Designing a minibinder against GrpE

The site on protein GrpE from Myxococcota posed a problem of mixed chemistry: a long stretch of nonpolar side chains on its helices, bordered by charged residues and by strands bearing arginine and glutamine. A binder had to cover the greasy surface without stranding those polar groups away from water. All structures and outcomes described here were computed predictions, and none came from an experiment.

Target sequence: MTATTDKNGEESPNSENGQETEAEEAAPSDPLAEAKAEAARMKDQWVRTAADFDNYRKRSRKEVEDARKGGREELLKEVLPVFDNLERAIQSAQRATEVKPVAEGLGMILRQLLETLSRSGITKVPAVGHQFDPTVHEAIQQVETDDQPPGAVVAEVQPGYVQGDRLIRAAMVVVAKPKPKTNGEGGEGSGA

Starting binder, 89 residues: SLSAAERNRLEIAALKLFMKIMQPLFSIFVYVYLDDDDVEEEAREALRRFRALKAELLEKAESGEISAVEAASRLLDYFRETREALSSQ

Co-folded model of the target and the binder:
Amino acid sequence: MTATTDKNGEESPNSENGQETEAEEAAPSDPLAEAKAEAARMKDQWVRTAADFDNYRKRSRKEVEDARKGGREELLKEVLPVFDNLERAIQSAQRATEVKPVAEGLGMILRQLLETLSRSGITKVPAVGHQFDPTVHEAIQQVETDDQPPGAVVAEVQPGYVQGDRLIRAAMVVVAKPKPKTNGEGGEGSGA
Amino acid sequence: SLSAAERNRLEIAALKLFMKIMQPLFSIFVYVYLDDDDVEEEAREALRRFRALKAELLEKAESGEISAVEAASRLLDYFRETREALSSQ
Repeated sequence: MTATTDKNGEESPNSENGQETEAEEAAPSDPLAEAKAEAARMKDQWVRTAADFDNYRKRSRKEVEDARKGGREELLKEVLPVFDNLERAIQSAQRATEVKPVAEGLGMILRQLLETLSRSGITKVPAVGHQFDPTVHEAIQQVETDDQPPGAVVAEVQPGYVQGDRLIRAAMVVVAKPKPKTNGEGGEGSGA
Repeated sequence: SLSAAERNRLEIAALKLFMKIMQPLFSIFVYVYLDDDDVEEEAREALRRFRALKAELLEKAESGEISAVEAASRLLDYFRETREALSSQ
């Protein structure tokens, strides 16, 4: 009975020195067993950390998904009155003998739509008179002109919109390019 | 007291204003469905068809083949039908 354990959590299978009598039982445990126990403990910590991260990821995804659904529902609620007013305008126009009241009603509906978009944080991308910006513009055509700086937007074919910092749709635009030069023509970047 | 030609020009201008309202409204409606995997391609196709239909109806109204009110009504019908189709998924 020479191997006595009196260290907290450490066993030494000191097999024996049957003549030993010293404080050998206070000697360090088997270093290999201690290293394996440490490795197992570190592995358990890694597994726990990975599980915690995975749970955080799942929660974050659900929060984003719930926010998207809420945002879509809110936007629909905001635009339905504009649609209802357009239906009313068509019903009135079917009976109308004068165009002016119909045009005035449509003008009011357009202002209502623009106010609704503004309350939802949706604004038009600036286009004509600005420099081409590939983060918010899509150039569908280039026009040779010296009347505008190269890369200036000269026409807006389709409006673009942003919501806060988020691009909803790029504006489709026509951009200026310099007129070709004699004997120097060629090598210009066309398209895209 | 407007002439027939003047009345027609005003009706076409009103139709263009109606279309100017309808385009962003339809785009916003379709935008709601672009992030829905089950209906995303149908929503993109609906937007392409709407743009084509708008151009076709404007041309027909300008040529006199249909009235401005009929063109607007057909465009509204397409929007309503598309809303029902995308919402029934």

In the starting model, the binder's second and fourth helices made most of the contacts. This design served as the current lead until another outranked it, and each new design was built on and compared with the lead of the moment.

Changing binder Ala72 to Ser, in the fourth helix, was predicted to be damaging. Both side chains only grazed target Ile90, and binder Met22 lost its contact with target Leu86. A hydroxyl beside a nonpolar residue may have given up water without finding a partner.

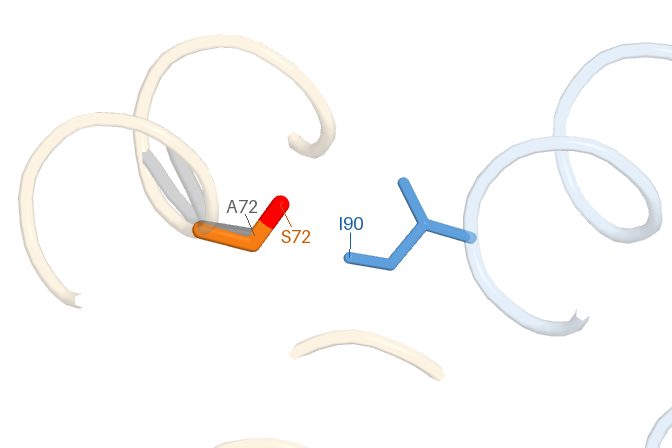
Binder Ala72 to Ser beside target Ile90, with the old binder laid onto the new pose, the old side chain gray, the new one orange and the target residue blue. Here and below, any dashes link polar atoms that lie close in one sampled model; a bond that most other predictions lack is treated as absent in the text.

Binder Leu10 to Phe, in a loop, together with Leu25 to Ala, in the second helix, was predicted to be advantageous. Phe10 reached target Ala103 as well as Val99, while Ala25 kept target Phe83 but let go of Val79. Binder Gln23, Ile28 and Phe29 gained contacts with target Gln158, Ile122 and Phe83, respectively. These gains may have outweighed the losses, though neither change could be credited alone. Both were carried forward in the current lead.

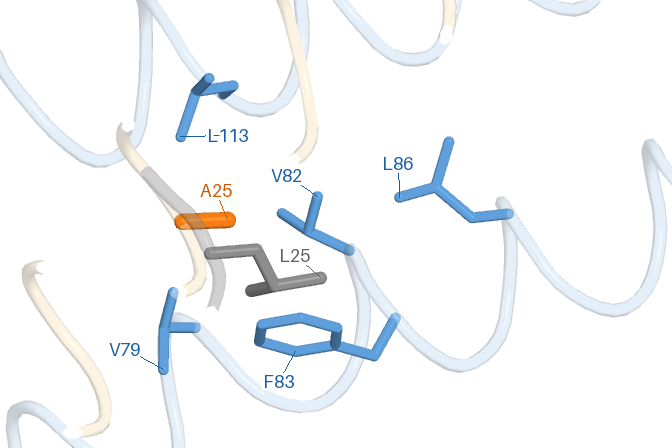
Binder Leu25 to Ala among target Val79, Val82, Phe83, Leu86 and Leu113.

The prediction for binder Phe29 to Leu, in the second helix, was strongly damaging. The ring had spanned target Leu76 and Phe83, whereas leucine reached only Leu76. Binder Phe18 and Ile21 also parted from target Leu106. In this background, the smaller side chain seemed to loosen the helix well beyond its own position.

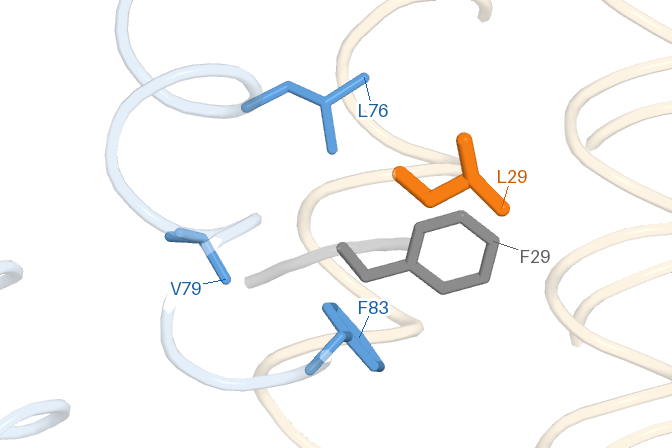
Binder Phe29 to Leu with target Leu76, Val79 and Phe83.

Binder Arg80 to Lys, in the fourth helix, was predicted to be tolerated, leaving the current lead in place. Either residue formed a salt bridge with target Glu87, which suggested that a positive charge on a long side chain was enough there.

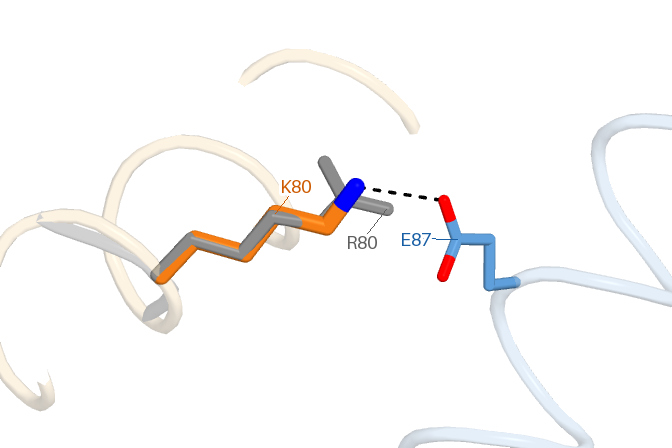
Binder Arg80 to Lys beside target Glu87, with the old binder laid onto the new pose.

A design changing binder Ile21 to Phe was predicted to be severely damaging. From the second helix, isoleucine had nestled among target Leu86, Leu106, Ile109 and Leu110. With phenylalanine, the binder could not be placed reliably. A rigid ring was probably too bulky for this aliphatic cluster, despite being nonpolar.

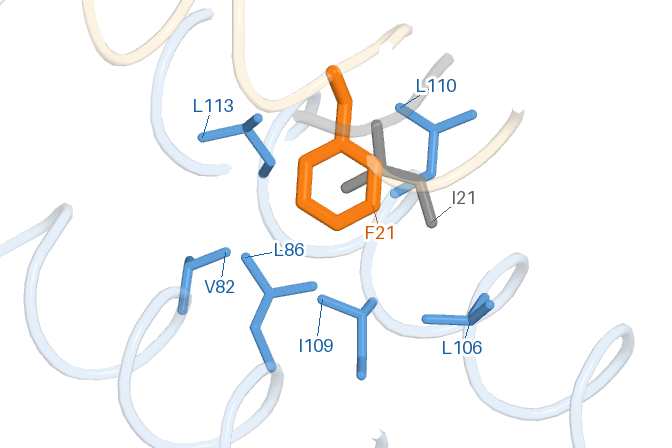
Binder Ile21 to Phe among target Leu86, Leu106, Ile109, Leu110 and Leu113.

Combining binder Gln23 to Val, Ser27 to Asp, Phe29 to Leu and Leu76 to Ala was predicted to be highly damaging. Asp27 replaced serine's hydrogen bond to target Arg169 with a salt bridge, but Val23 and Leu29 only brushed the target. On the binder's fourth helix, Ala76 touched target Phe83 where leucine had covered Leu86, Glu87 and Ile90. Lost nonpolar contact plausibly outweighed the new charge pair, although no single change could be blamed.

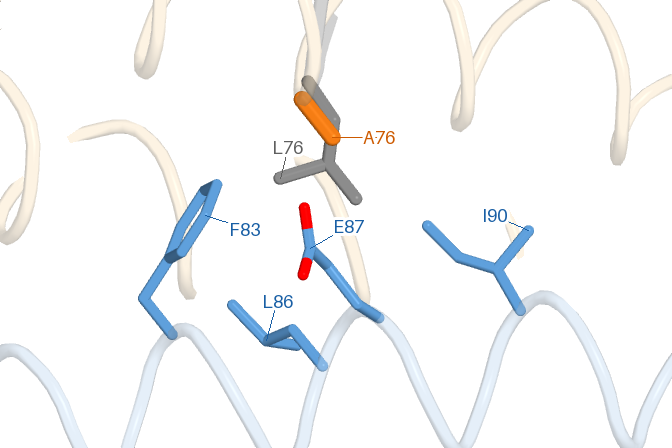
Binder Leu76 to Ala with target Phe83, Leu86, Glu87 and Ile90.

Binder Leu2 to Tyr with Leu17 to Tyr was predicted to be tolerated, and neither was kept. Position 2, in a loop, went from a faint touch on target Val99 to no lasting contact. In the second helix, Tyr17 retained target Leu106 and extended to Gly107 and Leu110, but the pair brought no net benefit.

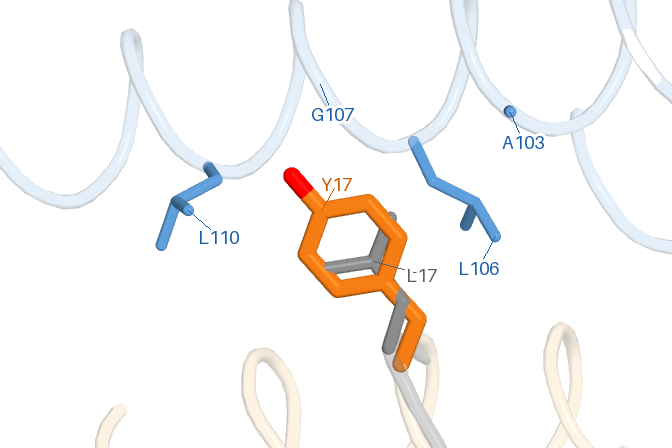
Binder Leu17 to Tyr with target Ala103, Leu106, Gly107 and Leu110.

For binder Phe10 to Glu with Ile28 to Phe, the prediction was neutral, so the current lead stood. Glu10 kept target Val99 but lost Ala103. In the second helix, Phe28 held target Leu75, Val79 and Ile122 and added Leu117, while binder Tyr31 lost target Leu75. Position 28 appeared to have room for a ring, and gains and losses may have cancelled.

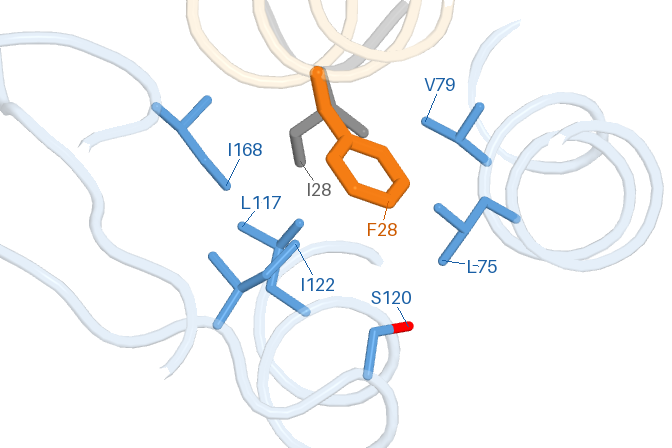
Binder Ile28 to Phe among target Leu75, Val79, Leu117 and Ile122.

Together, binder Phe10 to Trp, Leu17 to Val, Pro24 to Gln and Arg83 to His were predicted to be severely damaging. Pro24 had rested against target Leu113 and Tyr161, Phe10 against Val99 and Ala103, Leu17 against Leu106, and Arg83 against Leu80. The changes thus reached across much of the interface, and with no trustworthy model of the new complex, the cause remained unresolved.

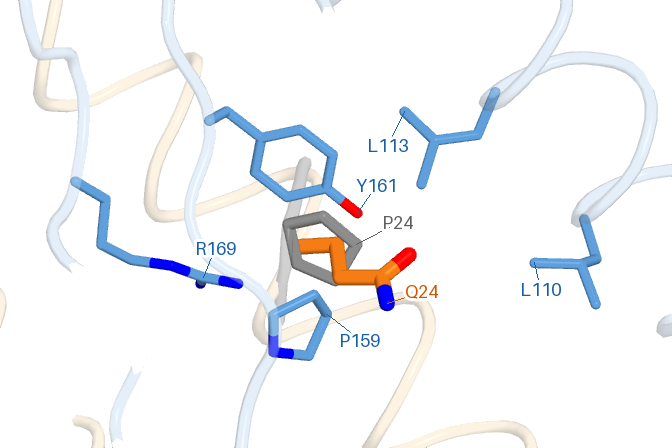
Binder Pro24 to Gln with target Leu110, Leu113, Pro159, Tyr161 and Arg169.

A design joining binder Phe10 to Leu, Glu11 to Pro, Phe29 to Leu and Arg51 to Asp was predicted to be advantageous. In the third helix, Arg51 had leaned on target Met172, whereas Asp51 formed a salt bridge with target Arg169. Binder Gln23 also met Arg169 and gained a hydrogen bond to the backbone of target Pro159. Leu10 only skimmed the target, position 11 had no lasting contact before or after, and Leu29 again lost target Phe83. The charge reversal was the most plausible source of the gain, but it was never tested alone. All four changes entered the current lead, including Leu29, which had been damaging by itself.

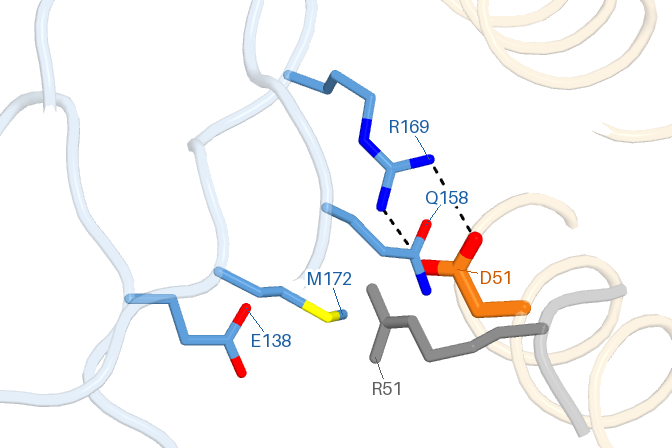
Binder Arg51 to Asp with target Glu138, Gln158, Arg169 and Met172.

Changing binder Arg9 to Tyr was predicted to be strongly damaging. Neither residue at this loop position held on to the target. Binder Phe18 lost target Leu106 and binder Leu76 lost target Leu86, but the local contacts did not explain why.

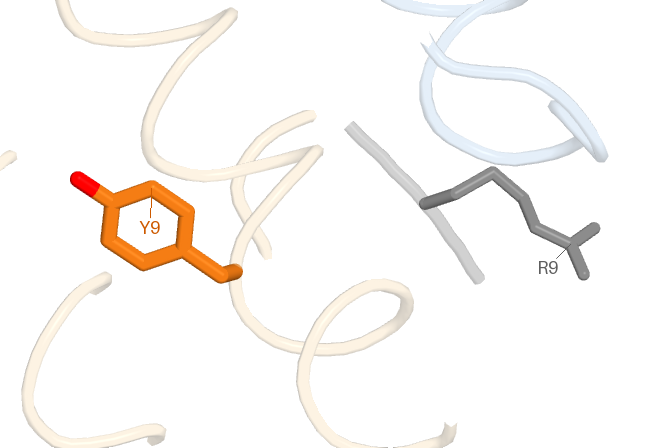
Binder Arg9 to Tyr, with the old binder laid onto the new pose and no target residue near enough to draw.

Binder Ala72 to Leu came out as highly damaging in the prediction. Leucine lay against target Ile90 as alanine had, yet binder Met22, Gln23 and Pro24 lost packing against target Leu86, Pro159 and Leu113, respectively. The extra bulk may have propped the binder away. Taken with the serine result, this pointed to a position best kept both small and nonpolar.

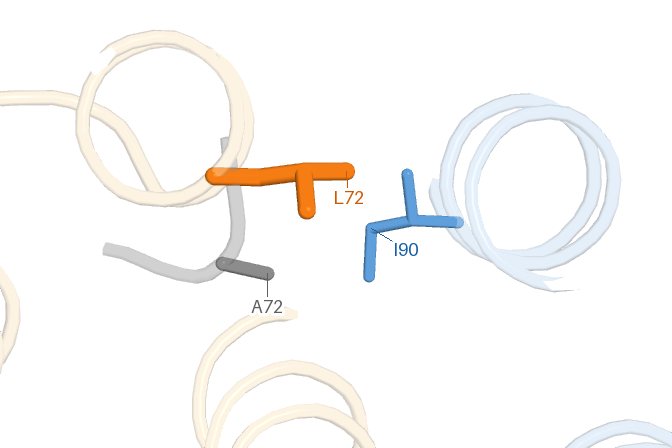
Binder Ala72 to Leu beside target Ile90.

Pairing binder Leu17 to Met with Val32 to His, both in the second helix, was predicted to be very damaging. Met17 added target Leu110 to Leu106, and His32 kept target Arg72 and Leu76 while hydrogen bonding to the backbone of Glu73. However, binder Phe18 lost target Leu106, and binder Gln23 lost its hydrogen bond to target Pro159. The local gains may have come at the expense of how the whole helix sat.

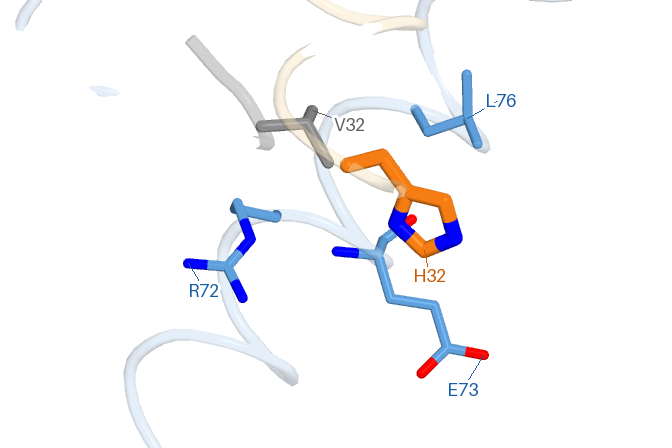
Binder Val32 to His with target Arg72, Glu73 and Leu76.

Binder Lys20 to Leu with Phe79 to Leu was predicted to be damaging. Position 20, in the second helix, lost its faint contact with target Leu110, while Leu79, in the fourth, still met target Phe83. Binder Tyr31 parted from target Arg72. Losing an aromatic pairing or exposing a greasy side chain could each have contributed.

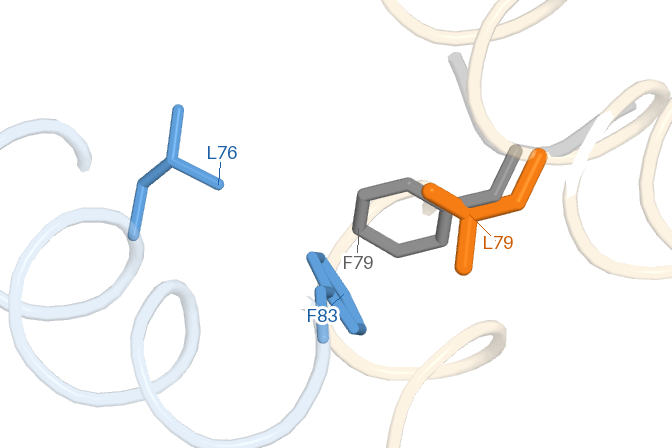
Binder Phe79 to Leu with target Leu76 and Phe83.

Changing binder Ala25 to Leu was predicted to be advantageous. Alanine had made no lasting contact in the current lead, whereas leucine reached target Val79, Val82, Phe83 and Leu113, and binder Ile21 also gained Leu113. The longer side chain apparently filled a nonpolar hollow. This restored the starting residue and hinted that the earlier gain had come despite Ala25, although the backgrounds differed. The design became the current lead.

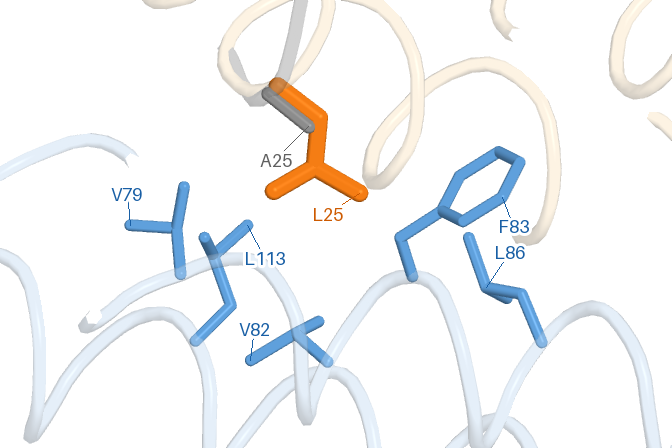
Binder Ala25 to Leu among target Val79, Val82, Phe83, Leu86 and Leu113.

The combination of binder Ile21 to Trp and Ser27 to Trp was predicted to be severely damaging. Trp21 kept target Leu110 and Leu113 but lost Leu86, Leu106 and Ile109. Trp27 lay against target Ile168 and Arg169 without serine's hydrogen bond, and the binder moved on the target. Crowding at position 21 would agree with the phenylalanine result, though Trp27 may have shared the blame.

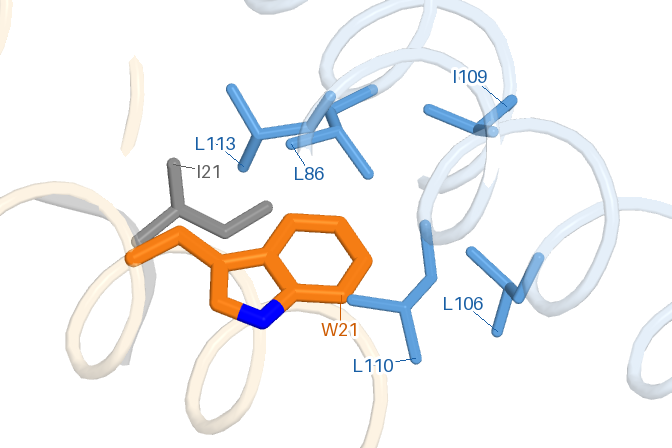
Binder Ile21 to Trp among target Leu86, Leu106, Ile109, Leu110 and Leu113, with the old binder laid onto the new pose.

In the first helix, binder Asn8 to Ser was predicted to be tolerated and was not adopted. Asparagine had grazed target Ala96, and serine came just as lightly against Thr97, Glu98 and Val99. Exchanging small polar residues at the rim seemed to matter little.

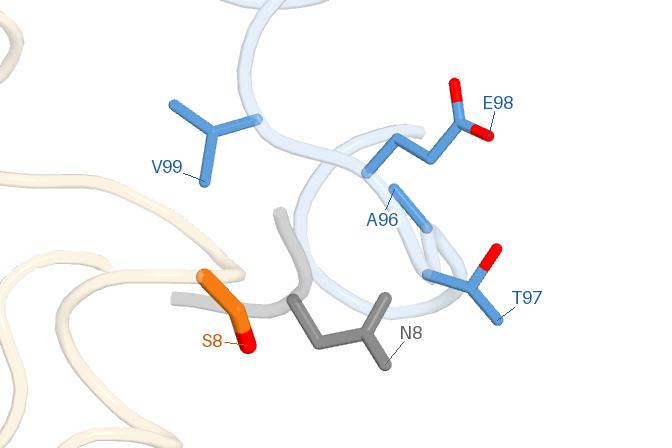
Binder Asn8 to Ser near target Ala96, Thr97, Glu98 and Val99.

Binder Asn8 to Ala with Tyr31 to Gln was predicted to be damaging. Ala8 had no lasting contact. From the second helix, Tyr31 had lain against target Arg72, Leu75, Arg166 and Ile168 and hydrogen bonded to Gln163. Gln31 made hydrogen bonds to Arg166 and the backbone of Ile168 but kept little of that packing, and binder Gln23 and Ser27 lost their own hydrogen bonds. The missing ring was the likelier cause, though it was not isolated.

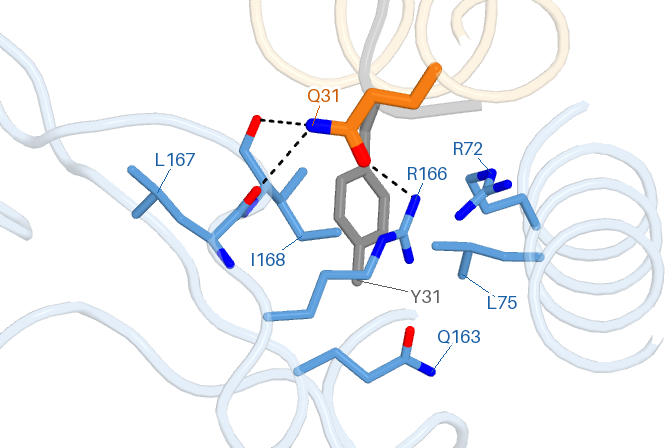
Binder Tyr31 to Gln among target Arg72, Leu75, Gln163, Arg166 and Ile168.

The best design overall was the one produced by Ala25 to Leu, which was predicted to be far better than the start and had a confidently modelled interface. Because binder positions 10 and 25 had returned to leucine, it differed from the start only by Glu11 to Pro, Phe29 to Leu and Arg51 to Asp.

Final binder: SLSAAERNRLPIAALKLFMKIMQPLFSILVYVYLDDDDVEEEAREALRRFDALKAELLEKAESGEISAVEAASRLLDYFRETREALSSQ

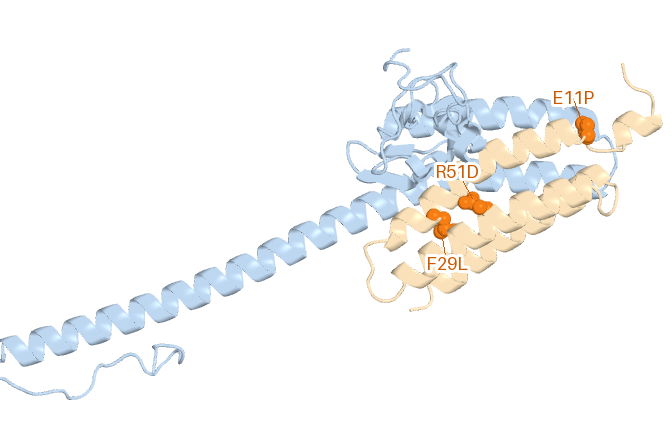
The whole final complex, with the target pale blue, the binder pale orange and the side chains that differ from the start as orange spheres.

The predictions favored a binder that laid closely fitted nonpolar side chains along the target's helices. Binder Phe18, Ile21, Met22, Leu25 and Ile28 covered the surface around target Val79, Phe83, Leu86 and Leu106, while binder Ala72, Leu76 and Phe79 flanked target Ile90 and Phe83. The preferred size depended on the binder position: a branched aliphatic residue at 21, leucine's reach at 25 and a small nonpolar residue at 72, with apparent room for rings at 17 and 28.

At the border, the favored design matched the target's polar groups. Binder Asp51 and Ser27 met target Arg169, binder Asp35 paired with target Arg72 and Arg166, and binder Gln23 bonded to the backbone of target Pro159. Tyrosine at binder position 31 supplied both packing and a hydrogen bond, and either arginine or lysine at 80 suited target Glu87. The predictions argued against aromatic bulk at binder position 21, a polar or larger residue at 72 and tyrosine at 9. Less certainly, they also argued against trimming binder Tyr31, Leu76 or Phe79, even in designs that gained a hydrogen bond or salt bridge.